# Fitting a nanobody to a PadR domain

How can a binder satisfy the exposed backbone of a β-strand, cover the nonpolar side chains beside it and accommodate charges of both signs nearby? That is the problem posed by this site on the target, a transcription regulator PadR N-terminal domain-containing protein. Every structure and effect on binding described here comes from computation, not experiment.

Target sequence: MNTQFRKGVIEMCVLALIERKDMYGYEIVQSIAYYTEINEGTVYPILRRLTQEEYFVTYLKESTVGPARKYYHMTEKGKGYLGSLKADWDDFSKMVNEILRGEVVE

Starting nanobody: EVQLVESGGGVVQPGGSLRLSCAASGFTISSYQMYWYRQAAGIERELIASISKGRIILYVDSVKGRFTISRDNSENTMYLQMNSLRAEDTGLYYCATPLSLDAPVPFVWGQGTLVTVSS

Computed backbone of the complex, before any changes:
Amino acid sequence: MNTQFRKGVIEMCVLALIERKDMYGYEIVQSIAYYTEINEGTVYPILRRLTQEEYFVTYLKESTVGPARKYYHMTEKGKGYLGSLKADWDDFSKMVNEILRGEVVE
Amino acid sequence: EVQLVESGGGVVQPGGSLRLSCAASGFTISSYQMYWYRQAAGIERELIASISKGRIILYVDSVKGRFTISRDNSENTMYLQMNSLRAEDTGLYYCATPLSLDAPVPFVWGQGTLVTVSS
């Protein structure tokens, strides 16, 4: 799979996961790793960029049973961005499926 | 050289108001996400509010509608306006910042300012 194609899709997945609940970095990596081969080296640069653009904000959560963890929270700006990515994906995947199958998708 | 100093704590009756200040030196607060944390006796510090570089604000549910975070870039100072105070708001209030987006990065903390809500 082309690296740039995969990176754009993984970005959308990261956004979708955090839209459901606040998550810390390793939890995000593990959630995606359930479906596909991926590592921290791919996910953390995405998290850093999305936080710089303020699609996420972060906070520290201290714990008595382990290390303090950095949680990611999706902003309203992030929700809007994810919505646009989902729309683009729907259009793209519909086009690809029509060409590959030679059918009209309802 | 980097320093955060909280002030404005005190004793107040339930339903009352206080305004906390967090004066920063050694860095520009508008360049970083800034946080208010609260520590009640016997528990960990917990986030109560934050304001991002781009003014995106986060509140925990227990303070929404009662507390307002803000900053004055010309004074290099962050504020927490606390209204409709309750006994459970009693605690030591800290401001904090990691001065970075990278993890792991230790937070810079102030010394705290005490808020006591009692009848």

Numbering runs sequentially along each chain, without an antibody scheme. Target residues are marked as such, and all others belong to the binder. Each design is made from the reference, the best sequence so far, and compared with it. The starting nanobody is the first reference.

## Design 1

Q: If we change lysine 53 to tyrosine and leucine 58 to tyrosine in CDR2, and leucine 101 to glutamate in CDR3, does the binder hold on any differently?

A: Yes, its predicted hold is far weaker. In the reference, the Lys53 backbone bonds to target Glu54, Leu58 lies against target Tyr59 and His73, and Leu101 meets target Gln52 and Lys70. The variant cannot be placed reliably, so contacts cannot say which substitution is responsible.

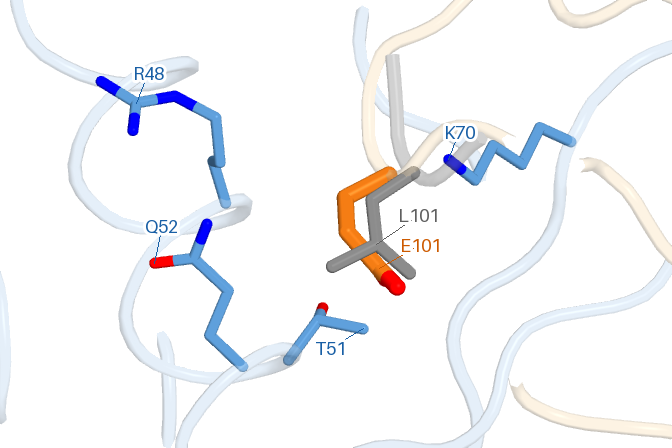
Leucine 101 to glutamate, with the old side chain gray, the new one orange, and target Arg48, Thr51, Gln52 and Lys70 blue. Each close-up shows one of several predicted models, with close polar atoms joined by dashes; the discussion ignores those that don't recur across predictions.

## Design 2

Q: How does proline 98 to aspartate, in CDR3, fare against the reference?

A: It is predicted to fare far better and becomes the reference. Pro98 has no lasting contact, whereas Asp98 forms a salt bridge with target Lys70, a strand residue. That charge pair probably drives the gain, though neighbors also adjust: Leu101 gives up its backbone bond to target Lys70 and settles against target Arg48, while Ala103 meets the lysine.

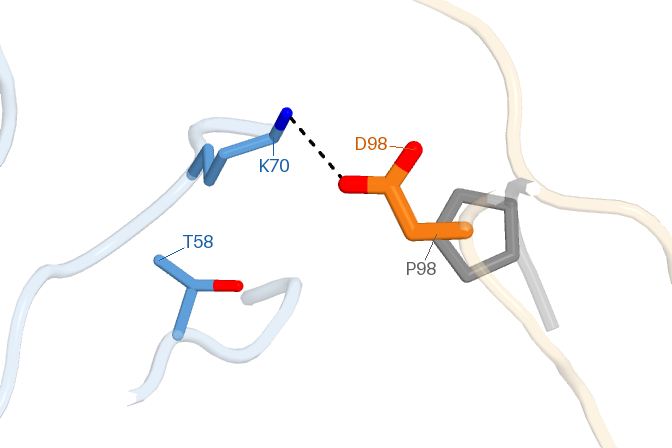
Proline 98 to aspartate, beside target Thr58 and Lys70.

## Design 3

Q: After glutamine 33 to threonine, in CDR1, does the nanobody bind more or less avidly?

A: Less avidly, by prediction. Gln33 touches target Val57 and hydrogen-bonds to both the backbone and side chain of target Thr58. Threonine keeps none of these contacts, presumably because it is too short to reach the strand.

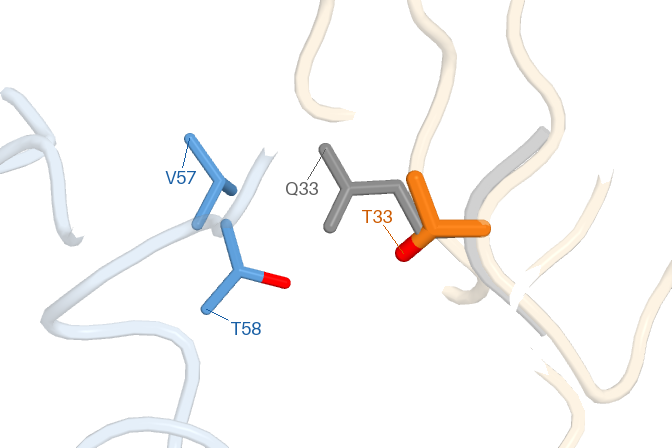
Glutamine 33 to threonine, with target Val57 and Thr58.

## Design 4

Q: Is phenylalanine 107 to histidine, in CDR3, a gain-of-affinity substitution?

A: No, it reduces predicted affinity. Phe107 rests on target Leu60, while histidine finds no consistent partner. A smaller, more polar ring is probably a poorer cover for this leucine.

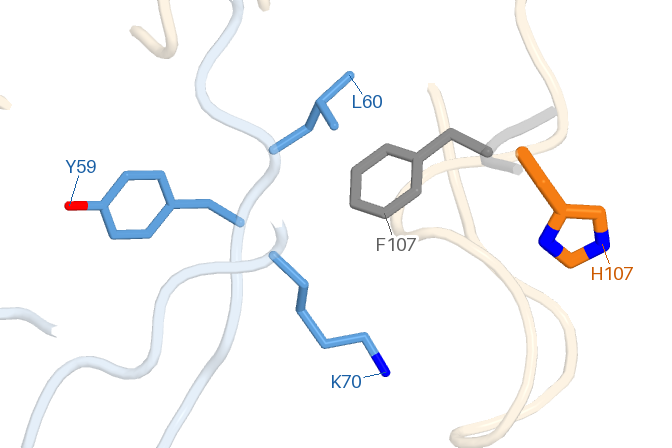
Phenylalanine 107 to histidine, near target Tyr59, Leu60 and Lys70.

## Design 5

Q: What is the likely effect of serine 52 to proline, in CDR2?

A: A large loss in binding is expected. Ser52 hydrogen-bonds to Glu54 in a target loop, and the variant has no dependable bound model. Proline removes the hydroxyl and restricts the backbone, either of which could explain the loss.

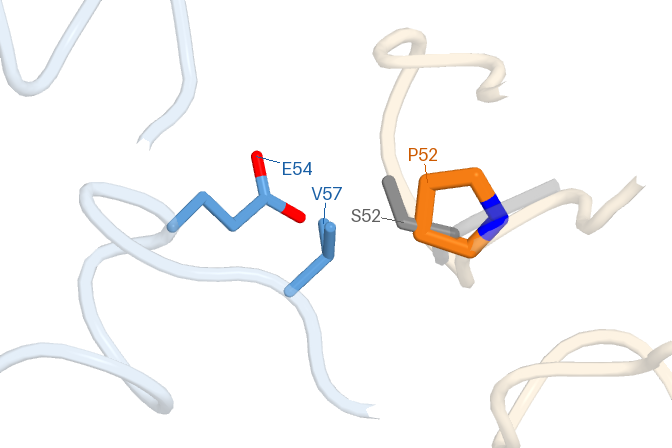
Serine 52 to proline, with target Glu54 and Val57.

## Design 6

Q: If we change glycine 54 to asparagine, in CDR2, does the binder's hold change?

A: Not really; the modelled hold is about the same, and the reference stays. Glycine bonds to target Glu54 through its backbone. Asparagine bonds through its side chain and leans on the same glutamate, apparently an even trade.

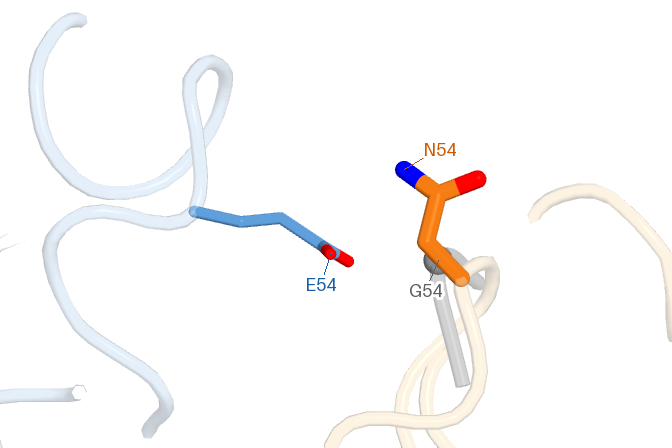
Glycine 54 to asparagine, beside target Glu54.

## Design 7

Q: How does leucine 58 to asparagine in CDR2 fare alongside leucine 101 to lysine and phenylalanine 107 to tyrosine in CDR3?

A: The combination is predicted to fare far worse. Asn58 replaces packing against target His73 with a hydrogen bond, and Tyr107 stays on target Leu60 while adding a bond to its backbone. Lys101, however, loses leucine's contacts with target Arg48 and Gln52, perhaps repelled by the arginine. The effects cannot be separated, but added hydrogen bonds evidently guarantee nothing.

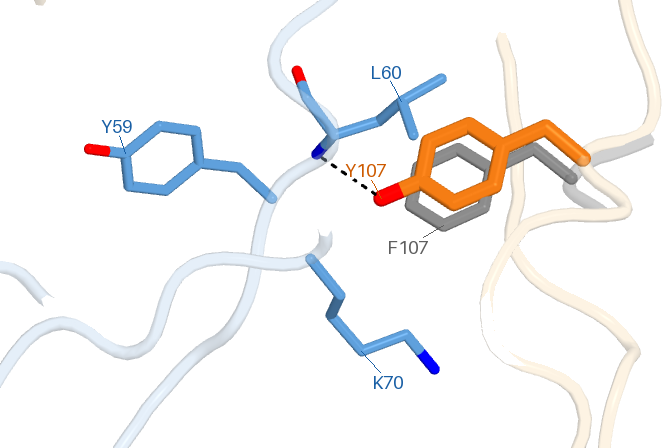
Phenylalanine 107 to tyrosine, near target Tyr59, Leu60 and Lys70.

## Design 8

Q: After lysine 53 to leucine and isoleucine 56 to arginine in CDR2, plus aspartate 102 to tyrosine in CDR3, is binding more or less avid?

A: Far less avid, as computed. In the reference, Lys53 contacts target Glu54, Ile56 nestles among target Glu54, Val57 and Thr75, and Asp102 pairs with target Arg48. Arginine may fit poorly in the isoleucine's niche, but with three changes and no trustworthy placement, that remains a guess.

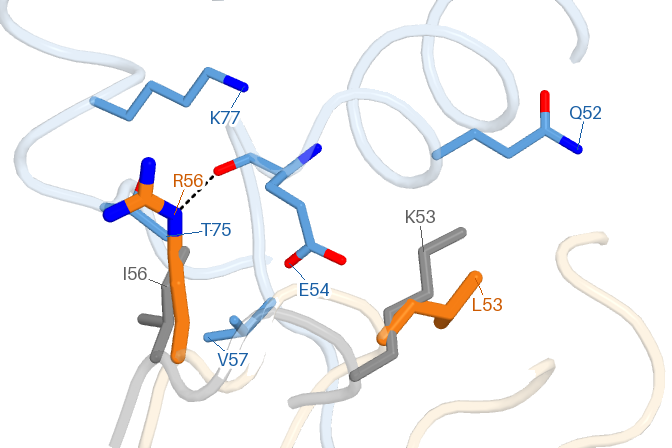
Isoleucine 56 to arginine and lysine 53 to leucine, near target Gln52, Glu54, Val57 and Thr75.

## Design 9

Q: Does glycine 54 to proline, in CDR2, raise affinity?

A: No, predicted affinity falls sharply, and no convincing bound arrangement emerges. Glycine and asparagine can each donate a hydrogen bond to target Glu54. Proline has no donor in its backbone or side chain, and its ring may also distort the loop.

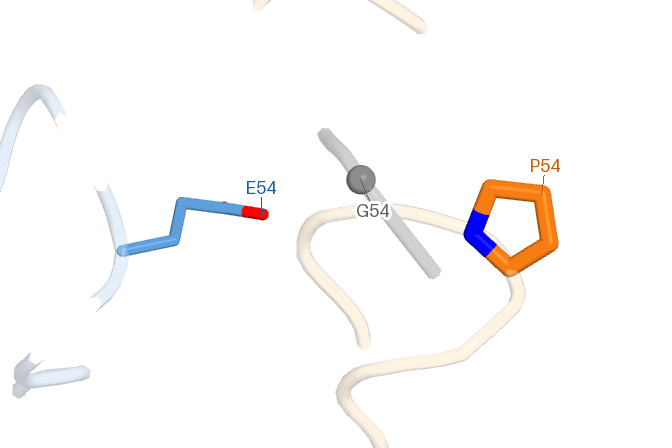
Glycine 54 to proline, laid onto the reference pose beside target Glu54.

## Design 10

Q: What is the likely effect of glutamine 33 to isoleucine in CDR1, with aspartate 98 to tyrosine and alanine 103 to glutamine in CDR3?

A: A loss in binding is predicted. Ile33 still touches target Val57 but drops the hydrogen bonds to target Thr58. Tyr98 bonds to that threonine instead of pairing with target Lys70, and Gln103 leaves the lysine to graze target Tyr44. The lost polar contacts plausibly matter, though their shares are unknown.

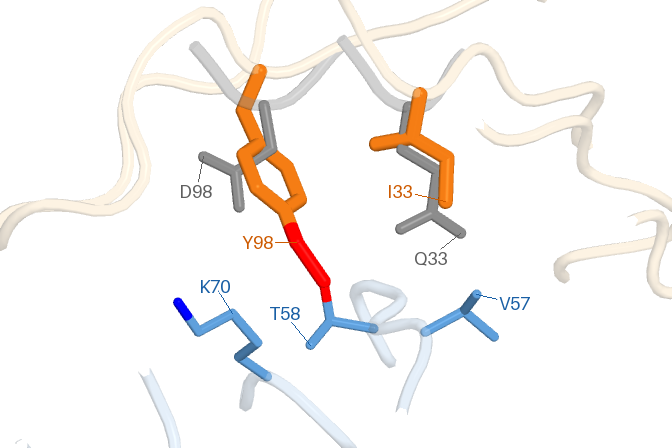
Aspartate 98 to tyrosine and glutamine 33 to isoleucine, with target Val57, Thr58 and Lys70.

## Design 11

Q: If we change proline 104 to serine, valine 105 to proline and proline 106 to asparagine, all in CDR3, does the binder hold on differently?

A: Yes, it is predicted to hold on better, and all three substitutions join Asp98 in the reference. None of the old residues contacts the target consistently, nor does Ser104 or Asn106. Pro105, however, lies against target Leu60 and Lys70, while Ala103 leaves that lysine. The gain may reflect this packing, a loop reshaped by moving its prolines, or both.

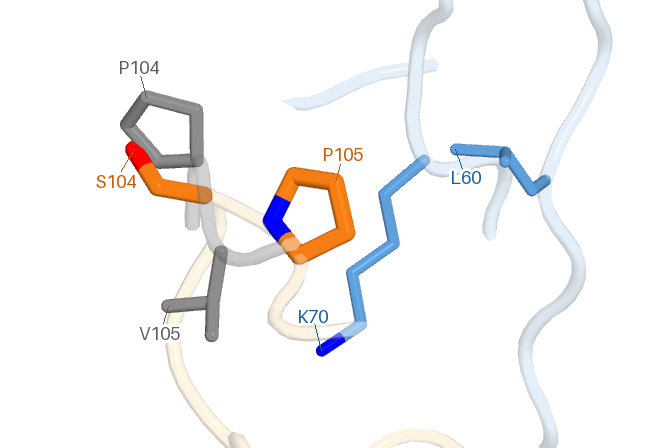
Valine 105 to proline and proline 104 to serine, with target Leu60 and Lys70.

## Design 12

Q: How does lysine 53 to glycine, in CDR2, fare?

A: About equally in the prediction, so lysine stays. Glycine keeps the backbone bond to target Glu54 but loses the packing there and a bond to the backbone of target Gln52. The lysine side chain seems to contribute little overall.

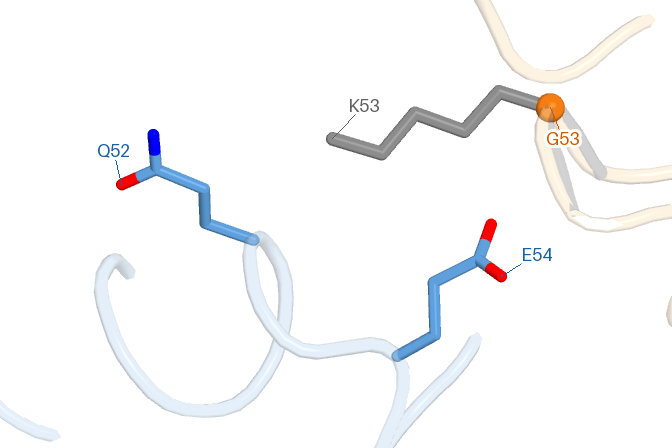
Lysine 53 to glycine, beside target Gln52 and Glu54.

## Design 13

Q: After serine 52 to threonine, in CDR2, does the nanobody bind more or less avidly?

A: Apparently neither; computed binding is about unchanged, and serine stays. Threonine preserves the hydrogen bond to target Glu54 and adds packing against target Glu54 and Val57. Lys53 and Ile56 lose packing with those same residues, which may cancel the benefit.

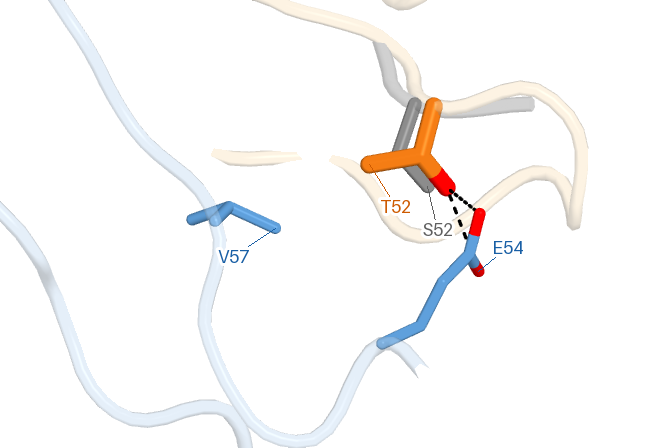
Serine 52 to threonine, with target Glu54 and Val57.

## Design 14

Q: Is aspartate 102 to glutamine, in CDR3, a gain-of-affinity substitution?

A: No, predicted affinity is essentially unchanged, and aspartate stays. Glutamine gives up the salt bridge to Arg48 on the target helix but keeps the backbone bond to target Lys70. This charge pair seems dispensable, perhaps because water serves its partners nearly as well.

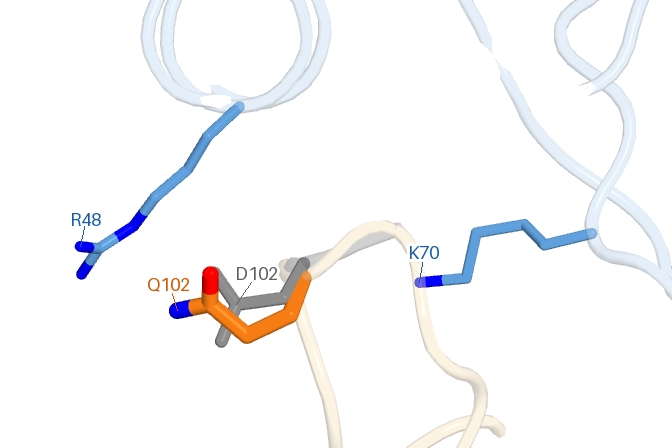
Aspartate 102 to glutamine, with target Arg48 and Lys70.

## Design 15

Q: What is the likely effect of tyrosine 35 to isoleucine in CDR1, with aspartate 102 to serine and proline 105 to arginine in CDR3?

A: A large loss in binding is expected. Tyr35 hydrogen-bonds to target Thr58 and lies against it and target Tyr59, whereas isoleucine only brushes them. Ser102 loses the bridge to target Arg48. Arg105 keeps target Leu60 but trades target Lys70 for the neighboring Ala68 and Arg69, and Ser100 loses its backbone bond to that lysine. Weaker strand contacts are a plausible cause, though no substitution is isolated.

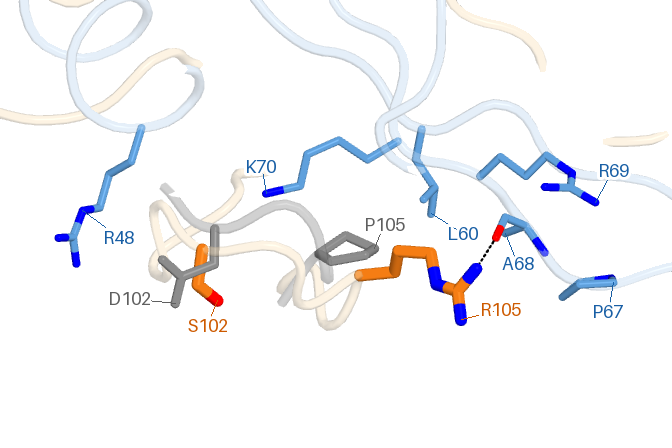
Proline 105 to arginine and aspartate 102 to serine, near target Arg48, Leu60, Ala68, Arg69 and Lys70.

## Design 16

Q: If we change glycine 54 to phenylalanine, in CDR2, is the hold any different?

A: Not really; the predicted hold is much as before, and glycine stays. Phenylalanine keeps the backbone bond to target Glu54 and takes over packing there from Lys53. Bulk alone therefore seems unlikely to explain the result with proline.

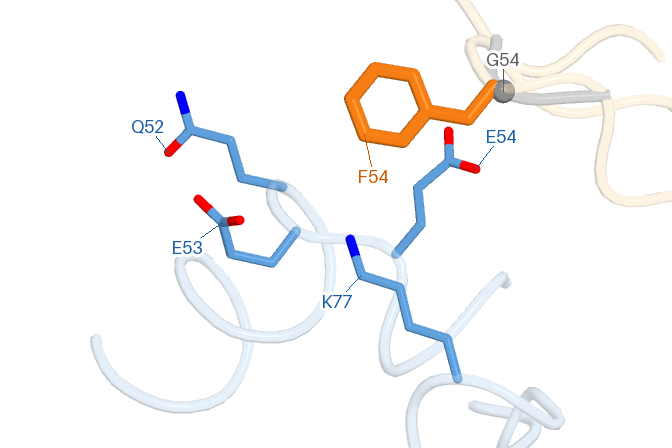
Glycine 54 to phenylalanine, near target Gln52, Glu53, Glu54 and Lys77.

## Design 17

Q: How does lysine 53 to arginine in CDR2 fare together with aspartate 98 to tyrosine and aspartate 102 to tyrosine in CDR3?

A: Far worse, by prediction. Arg53 adds a salt bridge to target Glu54, but both CDR3 bridges disappear: Tyr98 only skims target Lys70, and Tyr102 has no stable partner. Ser100 and Leu101 lose their contacts too, suggesting that this stretch of CDR3 disengages and the new charge pair cannot compensate.

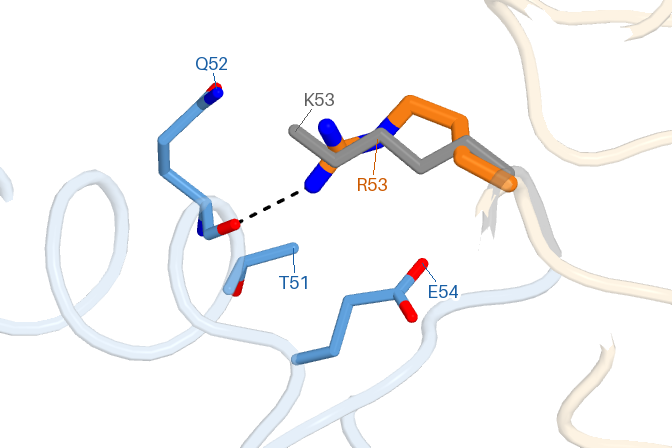
Lysine 53 to arginine, with target Thr51, Gln52 and Glu54.

## Design 18

Q: After glycine 54 to asparagine in CDR2, with leucine 101 to serine and alanine 103 to phenylalanine in CDR3, is binding more or less avid?

A: Less avid, as modelled, so the reference stays. Asn54 again bonds to target Glu54. Ser101 loses leucine's packing against target Arg48 and Gln52, and Phe103 loses alanine's contact with target Tyr44. Since Asn54 alone is neutral in design 6, the two CDR3 changes along the target helix are the likelier cause.

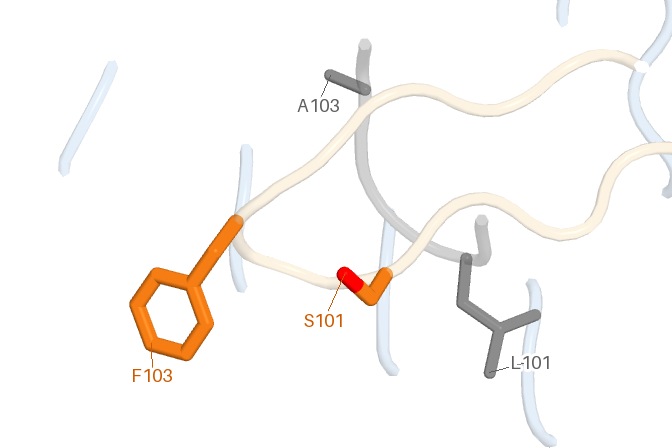
Leucine 101 to serine and alanine 103 to phenylalanine, with the old binder laid onto the new pose.

## What this target wants from a binder

The best overall is design 11, which carries Asp98, Ser104, Pro105 and Asn106 and is predicted to bind far better than the start.

Final sequence: EVQLVESGGGVVQPGGSLRLSCAASGFTISSYQMYWYRQAAGIERELIASISKGRIILYVDSVKGRFTISRDNSENTMYLQMNSLRAEDTGLYYCATDLSLDASPNFVWGQGTLVTVSS

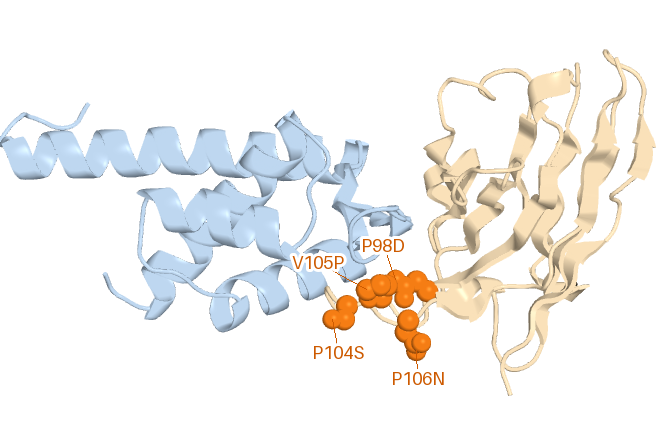
The final complex, with the target pale blue, the binder pale orange and side chains that differ from the start as orange spheres.

The predictions most clearly favor aspartate at position 98, opposite target Lys70. Along the target strand, they favor a long polar side chain at 33, bonding to target Thr58, and a nonpolar ring at 107, covering target Leu60. The Ser104, Pro105 and Asn106 segment helps as a unit. Tyr35, Ile56, Leu58 and Leu101 look worth keeping, although that evidence comes only from combined substitutions. Framework residues Tyr37, Glu44, Arg45, Leu47 and Trp109 also meet the stretch from target Tyr59 to Glu62, but are untested.

Around target Glu54, the predictions favor a small hydroxyl side chain at binder position 52 and hydrogen-bond donors in the loop that follows. Positions 53 and 54 allow some side-chain variety, and in CDR3, position 102 can do without its charge.

The predictions disfavor proline at 52 or 54, threonine at 33 and histidine at 107. Every combination that puts tyrosine at 98, or a polar or charged residue at 101, also does worse, even where it gains a hydrogen bond or salt bridge elsewhere.